# Reshaping an antibody Fv against an excisionase DNA binding domain

A lone tyrosine is the only aromatic residue in this binding site, a patch of helices and loops where aliphatic side chains mix with polar and charged ones. The target is an excisionase family DNA binding domain from Clostridia.

Target sequence: MSTTSNSVPAGKENSILTVLSVSEVAEYLGVGKNRVYELLNDGSLKGFRMGATWKISRMALENYILNASEL

Starting antibody Fv: VH: QITLKESGPTLVKPTQTLTLTCSFSGFSISTSKAYYGWIRQPPGKALEWLALIAYNDSKLHTTSLKTRLTISKDTSKNQVVLTMTNMDPVDTATYYCARMPLLLFSTENDDDIWGQGTTVTVSS VL: ELVLTQPPSVSAAPGQKVTISCSGSSSNIGRGYISWYQQLPGTAPKLLIYDAEYRPSGIPDRFSGSKSGTSATLGITGLQTGDEADYYCGTFDVRRLRWVFGGGTELTVL

Here is the predicted structure of the unmutated complex.
């Protein structure tokens, strides 16, 4: 049960809980999938596993983008 | 109800430094995971993004003005501050502060919200 | 650098439908990061559409957004004289780490 789903304003409900696949993240970052796997494996990009598949929250992606701009 | 209000001088002489403050009501910048930007609009012209500061104090600036812009937060005053050095008559514009999403908005934030803007004239 | 291109102006009669396009200089505009803003004369911009297709609370459903390939489109049906305004698209360019706005479209209601 997520406390965030009951307070979401009108609009795109799944955007709050949206998780991205590796291919979607690759597209957003403009890199190949192998690079995304590298970032996940070294911990630079925070992700979680659902079985054998990586998933990445939009917040994790946004934090990665902002931290990369500073580093 | 969330509101943003820009404040600062309305008239600045060339070469002077402009400091603008965005004050937030109904919303705390210290506890929210949001992004705060400054956008300007010269009279009769398009919107131009200037800078953004994130909840985690990360900062982004438009490339052409990076050396002239400083953006900061004062969480104790619930304010975001923009400083722009070496003002020139071409910098005459209405300056807006805004809370803007980066990719998506979080559940802790409302939709994109802009202040009313403050008009700054740069003239001798 | 990403440039967002909009027509400088569009016009239509009250009750009619208009569309306003926003085309990116790169193919990356196709993911739902495009926002649309309405700027009534003498006022601050107001968000109409976010993530290309979603309306914030309080925006009437006659405003709609869509995307296809390299462009996004704002649609306005049942046009009213009060819709006469400048309309901007905007997006955060992830590759260049900056917000970008289109040049704006002046909507005239005849």
């Amino acid at each position: 049960m997520s406390t965030t789903s009951n307070s979401v304003p009108a609009g795109k409900e799944n955007s709050i809980l949206t998780v991205l696949s590796v291919s979607e993240v690759a597209e957003y970052l403009g890199v190949g999938k192998n690079r995304v796997y590298e970032l996940l494996n070294d911990g630079s990009l925070k992700g979680f596993r659902m079985g054998a598949t990586w998933k990445i929250s939009r917040m994790a992606l946004e934090n990665y983008i902002l931290n990369a701009s500073e580093l | 109800q969330i509101t943003l209000k820009e404040s600062g001088p309305t008239l600045v002489k060339p070469t002077q430094t402009l400091t603008l403050t965005c004050s937030f009501s109904g919303f705390s910048i210290s506890t929210s995971k949001a992004y705060y930007g400054w956008i300007r609009q010269p009279p009769g012209k398009a919107l131009e993004w200037l800078a953004l500061i994130a909840y985690n104090d990360s900062k982004l600036h438009t490339t052409s003005l990076k050396t002239r812009l400083t953006i900061s937060k004062d969480t104790s005053k619930n304010q975001v501050v923009l400083t722009m050095t070496n003002m020139d008559p071409v910098d005459t514009a209405t300056y807006y502060c805004a809370r803007m999403p980066l990719l998506l908005f979080s559940t802790e934030n409302d939709d994109d919200i802009w202040g009313q803007g403050t008009t700054v004239t740069v003239s001798s | 650098e990403l440039v967002l291109t909009q027509p400088p102006s569009v016009s239509a009669a009250p009750g009619q439908k208009v569309t306003i396009s926003c085309s990116g200089s790169s193919s990356n505009i196709g993911r739902g990061y495009i926002s649309w803003y309405q700027q009534l004369p003498g006022t601050a911009p107001k968000l109409l559409i976010y993530d290309a297709e979603y309306r914030p609370s309080g925006i009437p459903d006659r405003f709609s957004g869509s995307k296809s390939g390299t462009s996004a489109t704002l649609g306005i049906t049942g046009l009213q004289t009060g819709d006469e305004a400048d309309y901007y698209c905007g997006t955060f360019d992830v590759r260049r780490l900056r917000w970008v706005f289109g040049g704006g479209t002046e909507l005239t209601v005849l």

Every structure and outcome here is a computed estimate, and none has been measured. Binder residues carry HC or LC for heavy or light chain, while residues without a prefix belong to the target. Numbering is sequential along each chain. Each round mutates the current lead, the best design so far.

## Round 1

Is it true that HC p.Lys33Gln and p.Ala54Ile, with LC p.Arg31Phe and p.Arg55Phe, would leave binding unaffected? No, predicted binding drops, and the starting design remains the lead.

Initially, HC Lys33 rests against Met59 and LC Arg31 against Glu27, while the other two positions only graze the target. Losing positive charge near Glu27 might matter, but the variant cannot be placed reliably enough to tell.

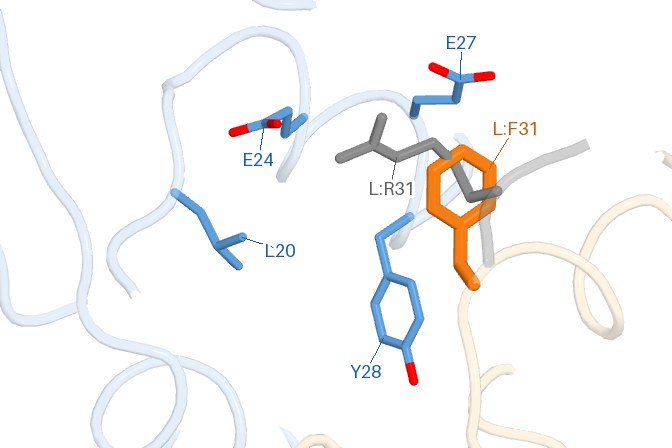
LC p.Arg31Phe near Leu20, Glu24, Glu27 and Tyr28, with the old side chain gray, the new one orange and target residues blue. Dashes in these pictures mark polar contacts in a single prediction; only those that persist from model to model count as bonds in the text.

## Round 2

Would you keep or drop a variant with HC p.Tyr35Trp and p.Leu103Asn plus LC p.Asp51Glu and p.Tyr54Lys? Drop it, since modelled binding suffers.

In the lead, HC Tyr35 hydrogen bonds to Glu62, and HC Leu103 lies against Leu61 and Glu62. Lys12 forms a salt bridge with LC Asp51 and touches LC Tyr54. The new contacts are uncertain, though asparagine plausibly sacrifices hydrophobic packing and the added lysine could repel Lys12.

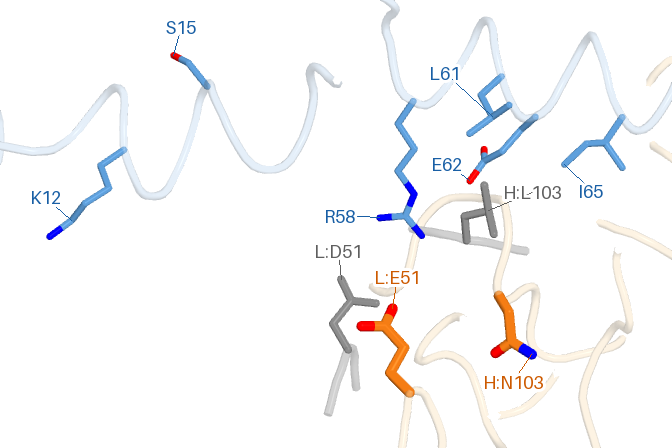
HC p.Leu103Asn and LC p.Asp51Glu with Lys12, Arg58, Leu61 and Glu62.

## Round 3

Are HC p.Leu102Lys and p.Asp110Gly, with LC p.Arg95Lys and p.Leu97Asp, expected to increase affinity? No, a decrease is expected, so the lead stands.

HC Leu102 sits against Glu62 and Leu66, and LC Leu97 against Ser69. The other two positions make little or no contact. Putting charges where leucines were packed may be costly, although no dependable pose confirms this.

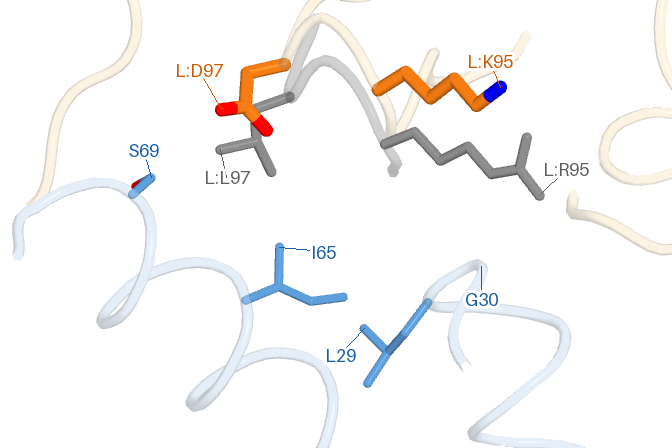
LC p.Leu97Asp and p.Arg95Lys overlaid on the earlier pose, near Leu29, Gly30, Ile65 and Ser69.

## Round 4

True or false: would LC p.Arg55Pro and p.Val94Glu boost affinity? False. Computed affinity goes down, and neither is kept.

LC Val94, in CDR-L3, leans on Ile65, a hydrophobic neighbor likely to suit a carboxylate poorly. LC Arg55 only brushes Ala10 and Gly11, but proline could distort its loop. With the variant's placement unresolved, either mutation could be responsible.

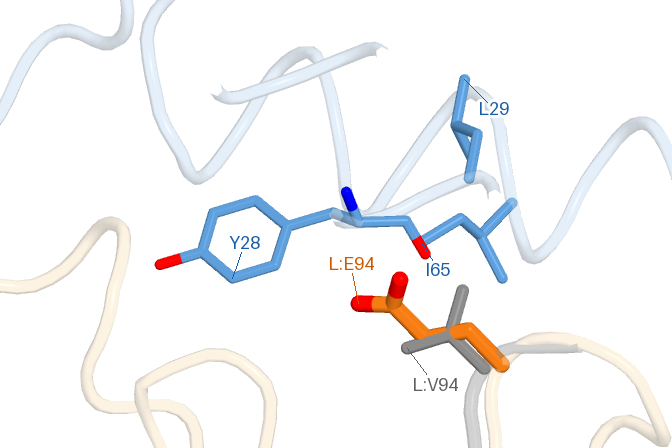
LC p.Val94Glu overlaid on the earlier pose, beside Tyr28, Leu29 and Ile65.

## Round 5

In what direction, if any, would HC p.Tyr55Ser and p.Leu103Tyr plus LC p.Arg31Asp and p.Tyr50Leu move binding? Downward, by prediction, leaving the lead unchanged.

Two hydrogen bonding side chains disappear: HC Tyr55, which reaches Asn63, and framework LC Tyr50, which reaches the Lys12 backbone. The aspartate may also repel Glu27, and the new tyrosine may crowd Leu61 and Glu62. No trustworthy pose separates these possibilities.

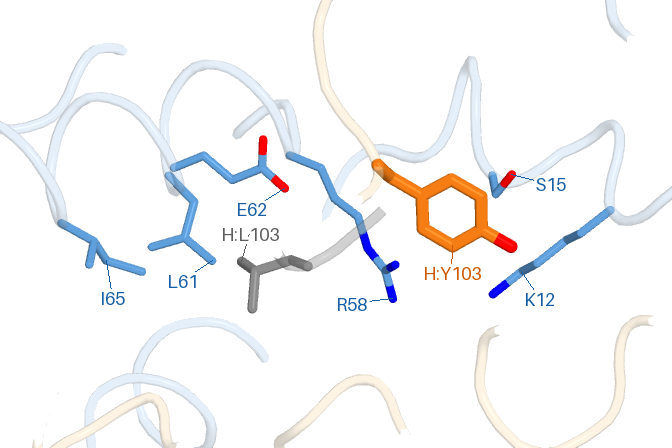
HC p.Leu103Tyr overlaid on the earlier pose, near Arg58, Leu61, Glu62 and Ile65.

## Round 6

Would swapping the current lead for the HC p.Leu104Phe and p.Asn109Asp variant improve our hit? No, it is predicted to be a lateral change, and the lead stays.

Neither CDR-H3 position touches the target consistently in the lead, which may explain the tolerance. The variant's own contacts remain uncertain.

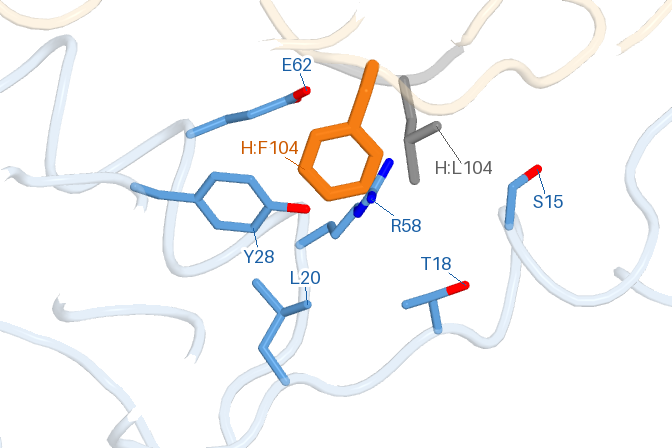
HC p.Leu104Phe overlaid on the earlier pose, with Leu20, Tyr28, Arg58 and Glu62.

## Round 7

Is it true that HC p.Lys33Arg and p.Asn109Asp, with LC p.Gly30Arg and p.Arg31Ile, would leave binding unaffected? No, predicted binding rises sharply, and all four enter the lead.

In CDR-L1, LC Arg30 forms a salt bridge with Glu27 where glycine had no stable contact. LC Ile31 retains its predecessor's contact with Glu27, adds Leu20, Glu24 and Tyr28, and makes a backbone hydrogen bond with Arg58. Moving the charge one position appears to satisfy the acid while letting a hydrophobic side chain cover the leucine and tyrosine.

HC Arg33 trades packing against Met59 for a hydrogen bond to Asn63, and HC Asp109 gains a backbone hydrogen bond with Lys12. The pose also shifts, bringing LC Ser27 against Glu27 and Tyr28, while HC Tyr55 takes over from HC Ser58 on Leu66. No single mutation can claim the gain.

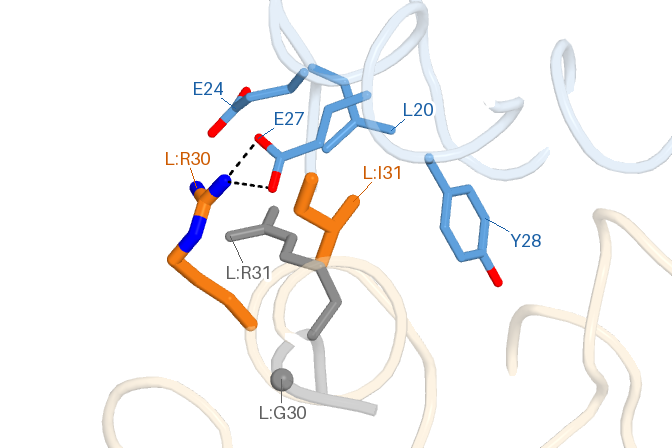
LC p.Arg31Ile and p.Gly30Arg with Leu20, Glu24, Glu27 and Tyr28.

## Round 8

Would you keep or drop the LC p.Ile31Arg and p.Tyr54Asn variant? Drop it, because computed binding suffers badly.

Arginine returns where LC Ile31 covers Leu20 and Tyr28, and the LC Tyr54 ring, now against Gly11 and Asn14, is removed. The result fits a preference for isoleucine on that patch, but the second mutation and an unresolved pose leave the cause open.

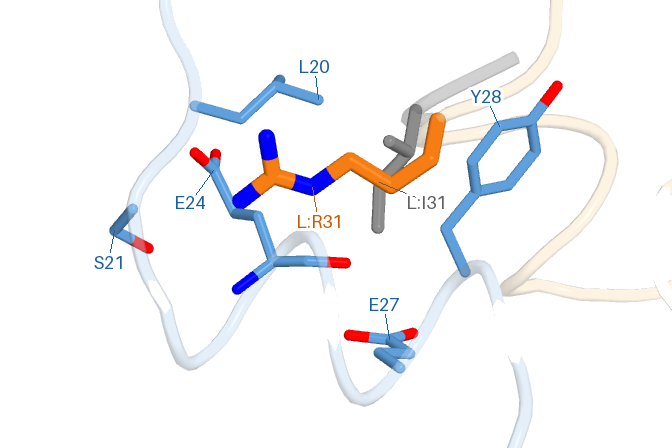
LC p.Ile31Arg overlaid on the earlier pose, near Leu20, Glu24, Glu27 and Tyr28.

## Round 9

Are HC p.Ser58Ala and p.Leu102Gly expected to increase affinity? Yes, an increase is expected, and both join the lead.

HC Ala58 settles against Leu71, whereas serine only skimmed Leu66 and Glu70. HC Gly102 gives up leucine's packing against Glu62 and Leu66, keeping just a faint touch on Glu62.

Its neighbors then exchange roles. HC Leu103 leaves Tyr28, Leu61 and Ile65, while HC Leu104 takes up Tyr28 and Leu61 and adds a backbone hydrogen bond with Arg58. Glycine's flexibility may let CDR-H3 seat better, though the alanine could contribute too.

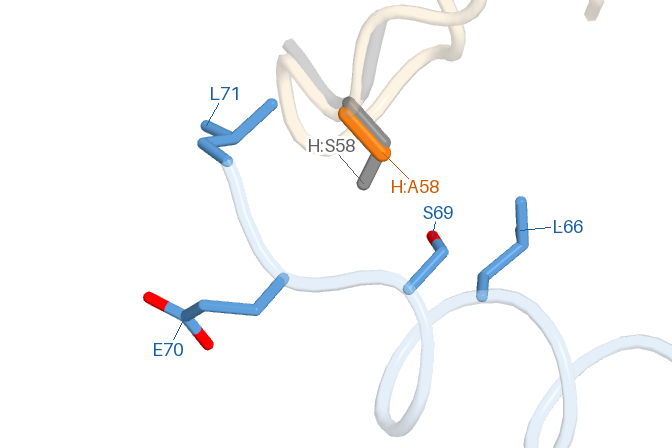
HC p.Ser58Ala with Leu66, Ser69, Glu70 and Leu71.

## Round 10

True or false: would HC p.Glu108His and LC p.Arg55Trp boost affinity? False. Modelled affinity falls steeply, and the lead holds.

Locally, little changes: HC position 108 loses a glancing contact with Asn6 and Ser7, and LC position 55 gains one with Ala10 and Gly11. Elsewhere, Arg58 loses its packing with HC Leu104, its backbone hydrogen bond with LC Gly32 and its salt bridge with LC Asp51. The damage therefore looks indirect, by a route the contacts do not reveal.

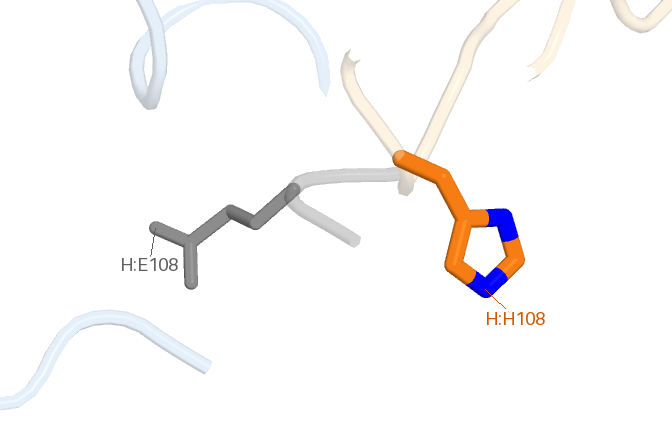
HC p.Glu108His, with the old binder overlaid on the new pose and no target residue close enough to draw.

## Round 11

In what direction, if any, would LC p.Asn28Met and p.Arg95Asn move binding? The prediction is downward, so both are set aside.

LC Arg95 hydrogen bonds to the backbone of Glu27 and Tyr28 and lies along Leu29 and Gly30. Asparagine loses all of this, probably because it is too short. LC Met28 also loses the original side chain's light touch on Tyr28.

New contacts from LC Ser26 to Glu27 and HC Leu103 to Leu66 apparently cannot compensate, especially as contacts with Arg58 and Leu29 are lost elsewhere.

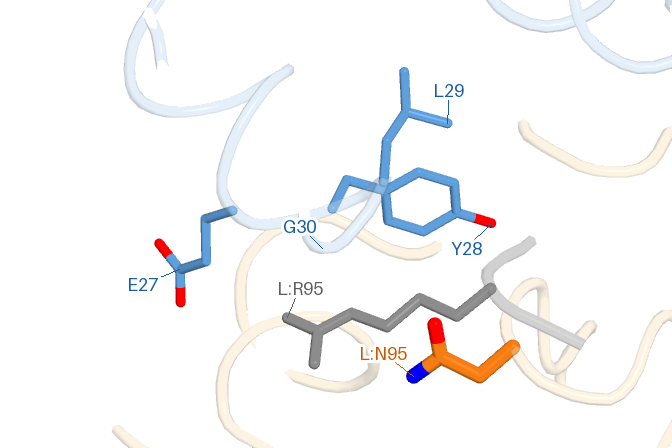
LC p.Arg95Asn beside Glu27, Tyr28, Leu29 and Gly30.

## Round 12

Would swapping the current lead for the LC p.Gly32Glu and p.Asp51Asn variant improve our hit? No, a large setback is predicted, and the lead is retained.

Both positions hold Arg58: LC Gly32 through a backbone hydrogen bond, and LC Asp51, which also touches Ser15, through a salt bridge. Asparagine lacks the charge for that bridge, and glutamate may not fit where glycine sat. Without a reliable pose, both explanations are tentative.

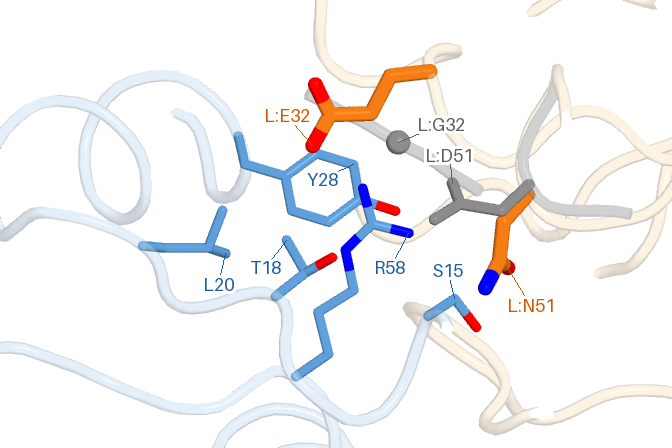
LC p.Asp51Asn and p.Gly32Glu overlaid on the earlier pose, near Ser15, Leu20, Tyr28 and Arg58.

## Round 13

Is it true that HC p.Tyr55Gln and p.Gly102Leu would leave binding unaffected? No, computed binding drops greatly, and neither is adopted.

HC Gln55 loses tyrosine's hydrogen bond to Asn63 and scarcely reaches Leu66. The restored HC Leu102 presses on Glu62, and the CDR-H3 exchange largely reverses. HC Leu103 reclaims Tyr28 and Leu61, while HC Leu104 moves to Ile16 and loses its bond with Arg58. This supports glycine's role in arranging the loop, without showing how the penalty divides.

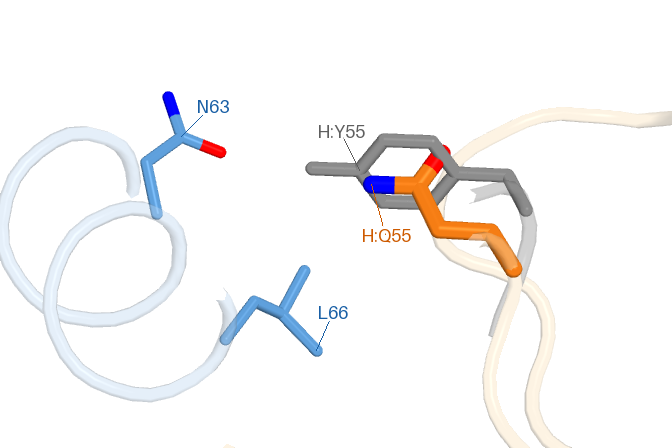
HC p.Tyr55Gln with Asn63 and Leu66.

## Round 14

Would you keep or drop a variant with HC p.Tyr55His, p.Lys59Leu and p.Asp109Asn plus LC p.Gly32Leu? Drop it, as predicted binding suffers heavily.

Like glutamine, HC His55 misses Asn63 and only grazes Leu66. HC positions 59 and 109 merely exchange one faint contact for another.

LC Leu32 gains packing against Leu20, Tyr28 and Arg58 but loses glycine's backbone hydrogen bond. Meanwhile LC Ile31 leaves Leu20, and HC Leu104 no longer lies against Arg58. The added bulk may displace useful neighbors, outweighing new contacts such as LC Phe92 on Ile65.

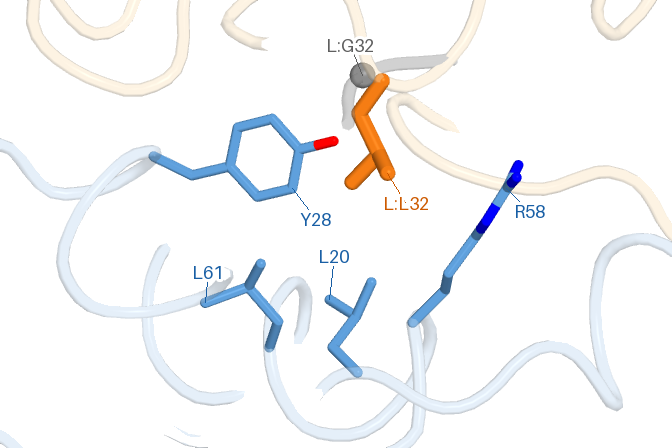
LC p.Gly32Leu among Leu20, Tyr28, Arg58 and Leu61.

## Round 15

Are HC p.Leu60Val and LC p.Tyr33His expected to increase affinity? No, a large decrease is expected, so the lead is unchanged.

HC position 60 has no lasting contact in either form. LC Tyr33 lies against Arg58, a favorable pairing of aromatic ring and cation that the smaller histidine does not maintain. Arg58 also loses contacts with HC Leu104 and LC Gly32, and LC Ile31 leaves Glu27. The histidine is the likelier cause, though it is not tested alone.

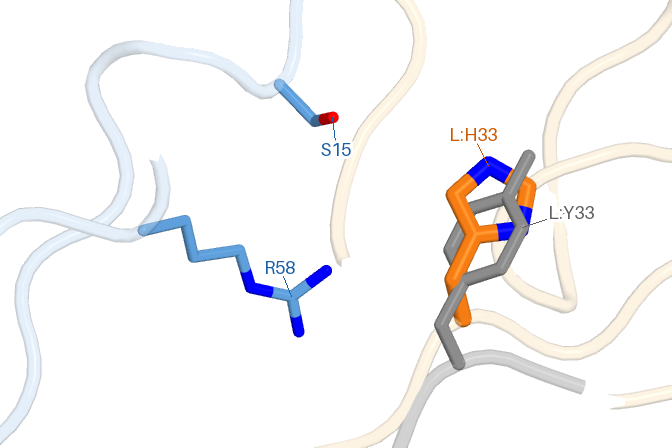
LC p.Tyr33His with Ser15 and Arg58.

## Which design comes out ahead?

The round 9 design does, with predicted binding far better than the start and a moderately confident interface. It carries HC p.Lys33Arg, p.Ser58Ala, p.Leu102Gly and p.Asn109Asp, plus LC p.Gly30Arg and p.Arg31Ile.

Final sequence: VH: QITLKESGPTLVKPTQTLTLTCSFSGFSISTSRAYYGWIRQPPGKALEWLALIAYNDAKLHTTSLKTRLTISKDTSKNQVVLTMTNMDPVDTATYYCARMPGLLFSTEDDDDIWGQGTTVTVSS VL: ELVLTQPPSVSAAPGQKVTISCSGSSSNIRIGYISWYQQLPGTAPKLLIYDAEYRPSGIPDRFSGSKSGTSATLGITGLQTGDEADYYCGTFDVRRLRWVFGGGTELTVL

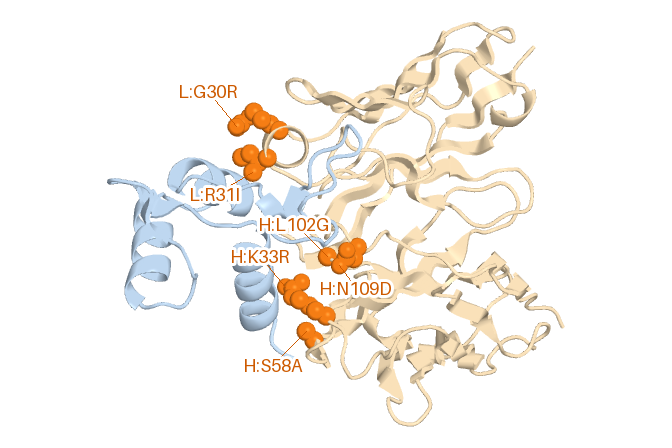
The final complex, with the target pale blue, the binder pale orange and side chains that differ from the start as orange spheres.

## What does this target want from a binder?

The predictions favor surrounding Arg58 with an acid at LC Asp51, an aromatic ring at LC Tyr33, an unobstructed backbone at LC Gly32 and packing from HC Leu104 and HC Phe105. Around Tyr28 they favor aliphatic side chains: LC Ile31, LC Val94 and HC Leu104, the last apparently positioned by a flexible HC Gly102.

Long polar side chains hold the surrounding helices. LC Arg30 pairs with Glu27, LC Arg95 reaches the nearby backbone, and HC Arg33, HC Tyr35 and HC Tyr55 share Glu62 and Asn63. The small HC Ala58 meets Leu71.

Because mutations come in groups, individual preferences remain inferences. The predictions argue against bulk at LC 32 or HC 102, charge at LC 31 or LC 94, and shorter side chains at HC 55 or LC 95. Above all, they disfavor changes that loosen the hold on Arg58, even from a distance.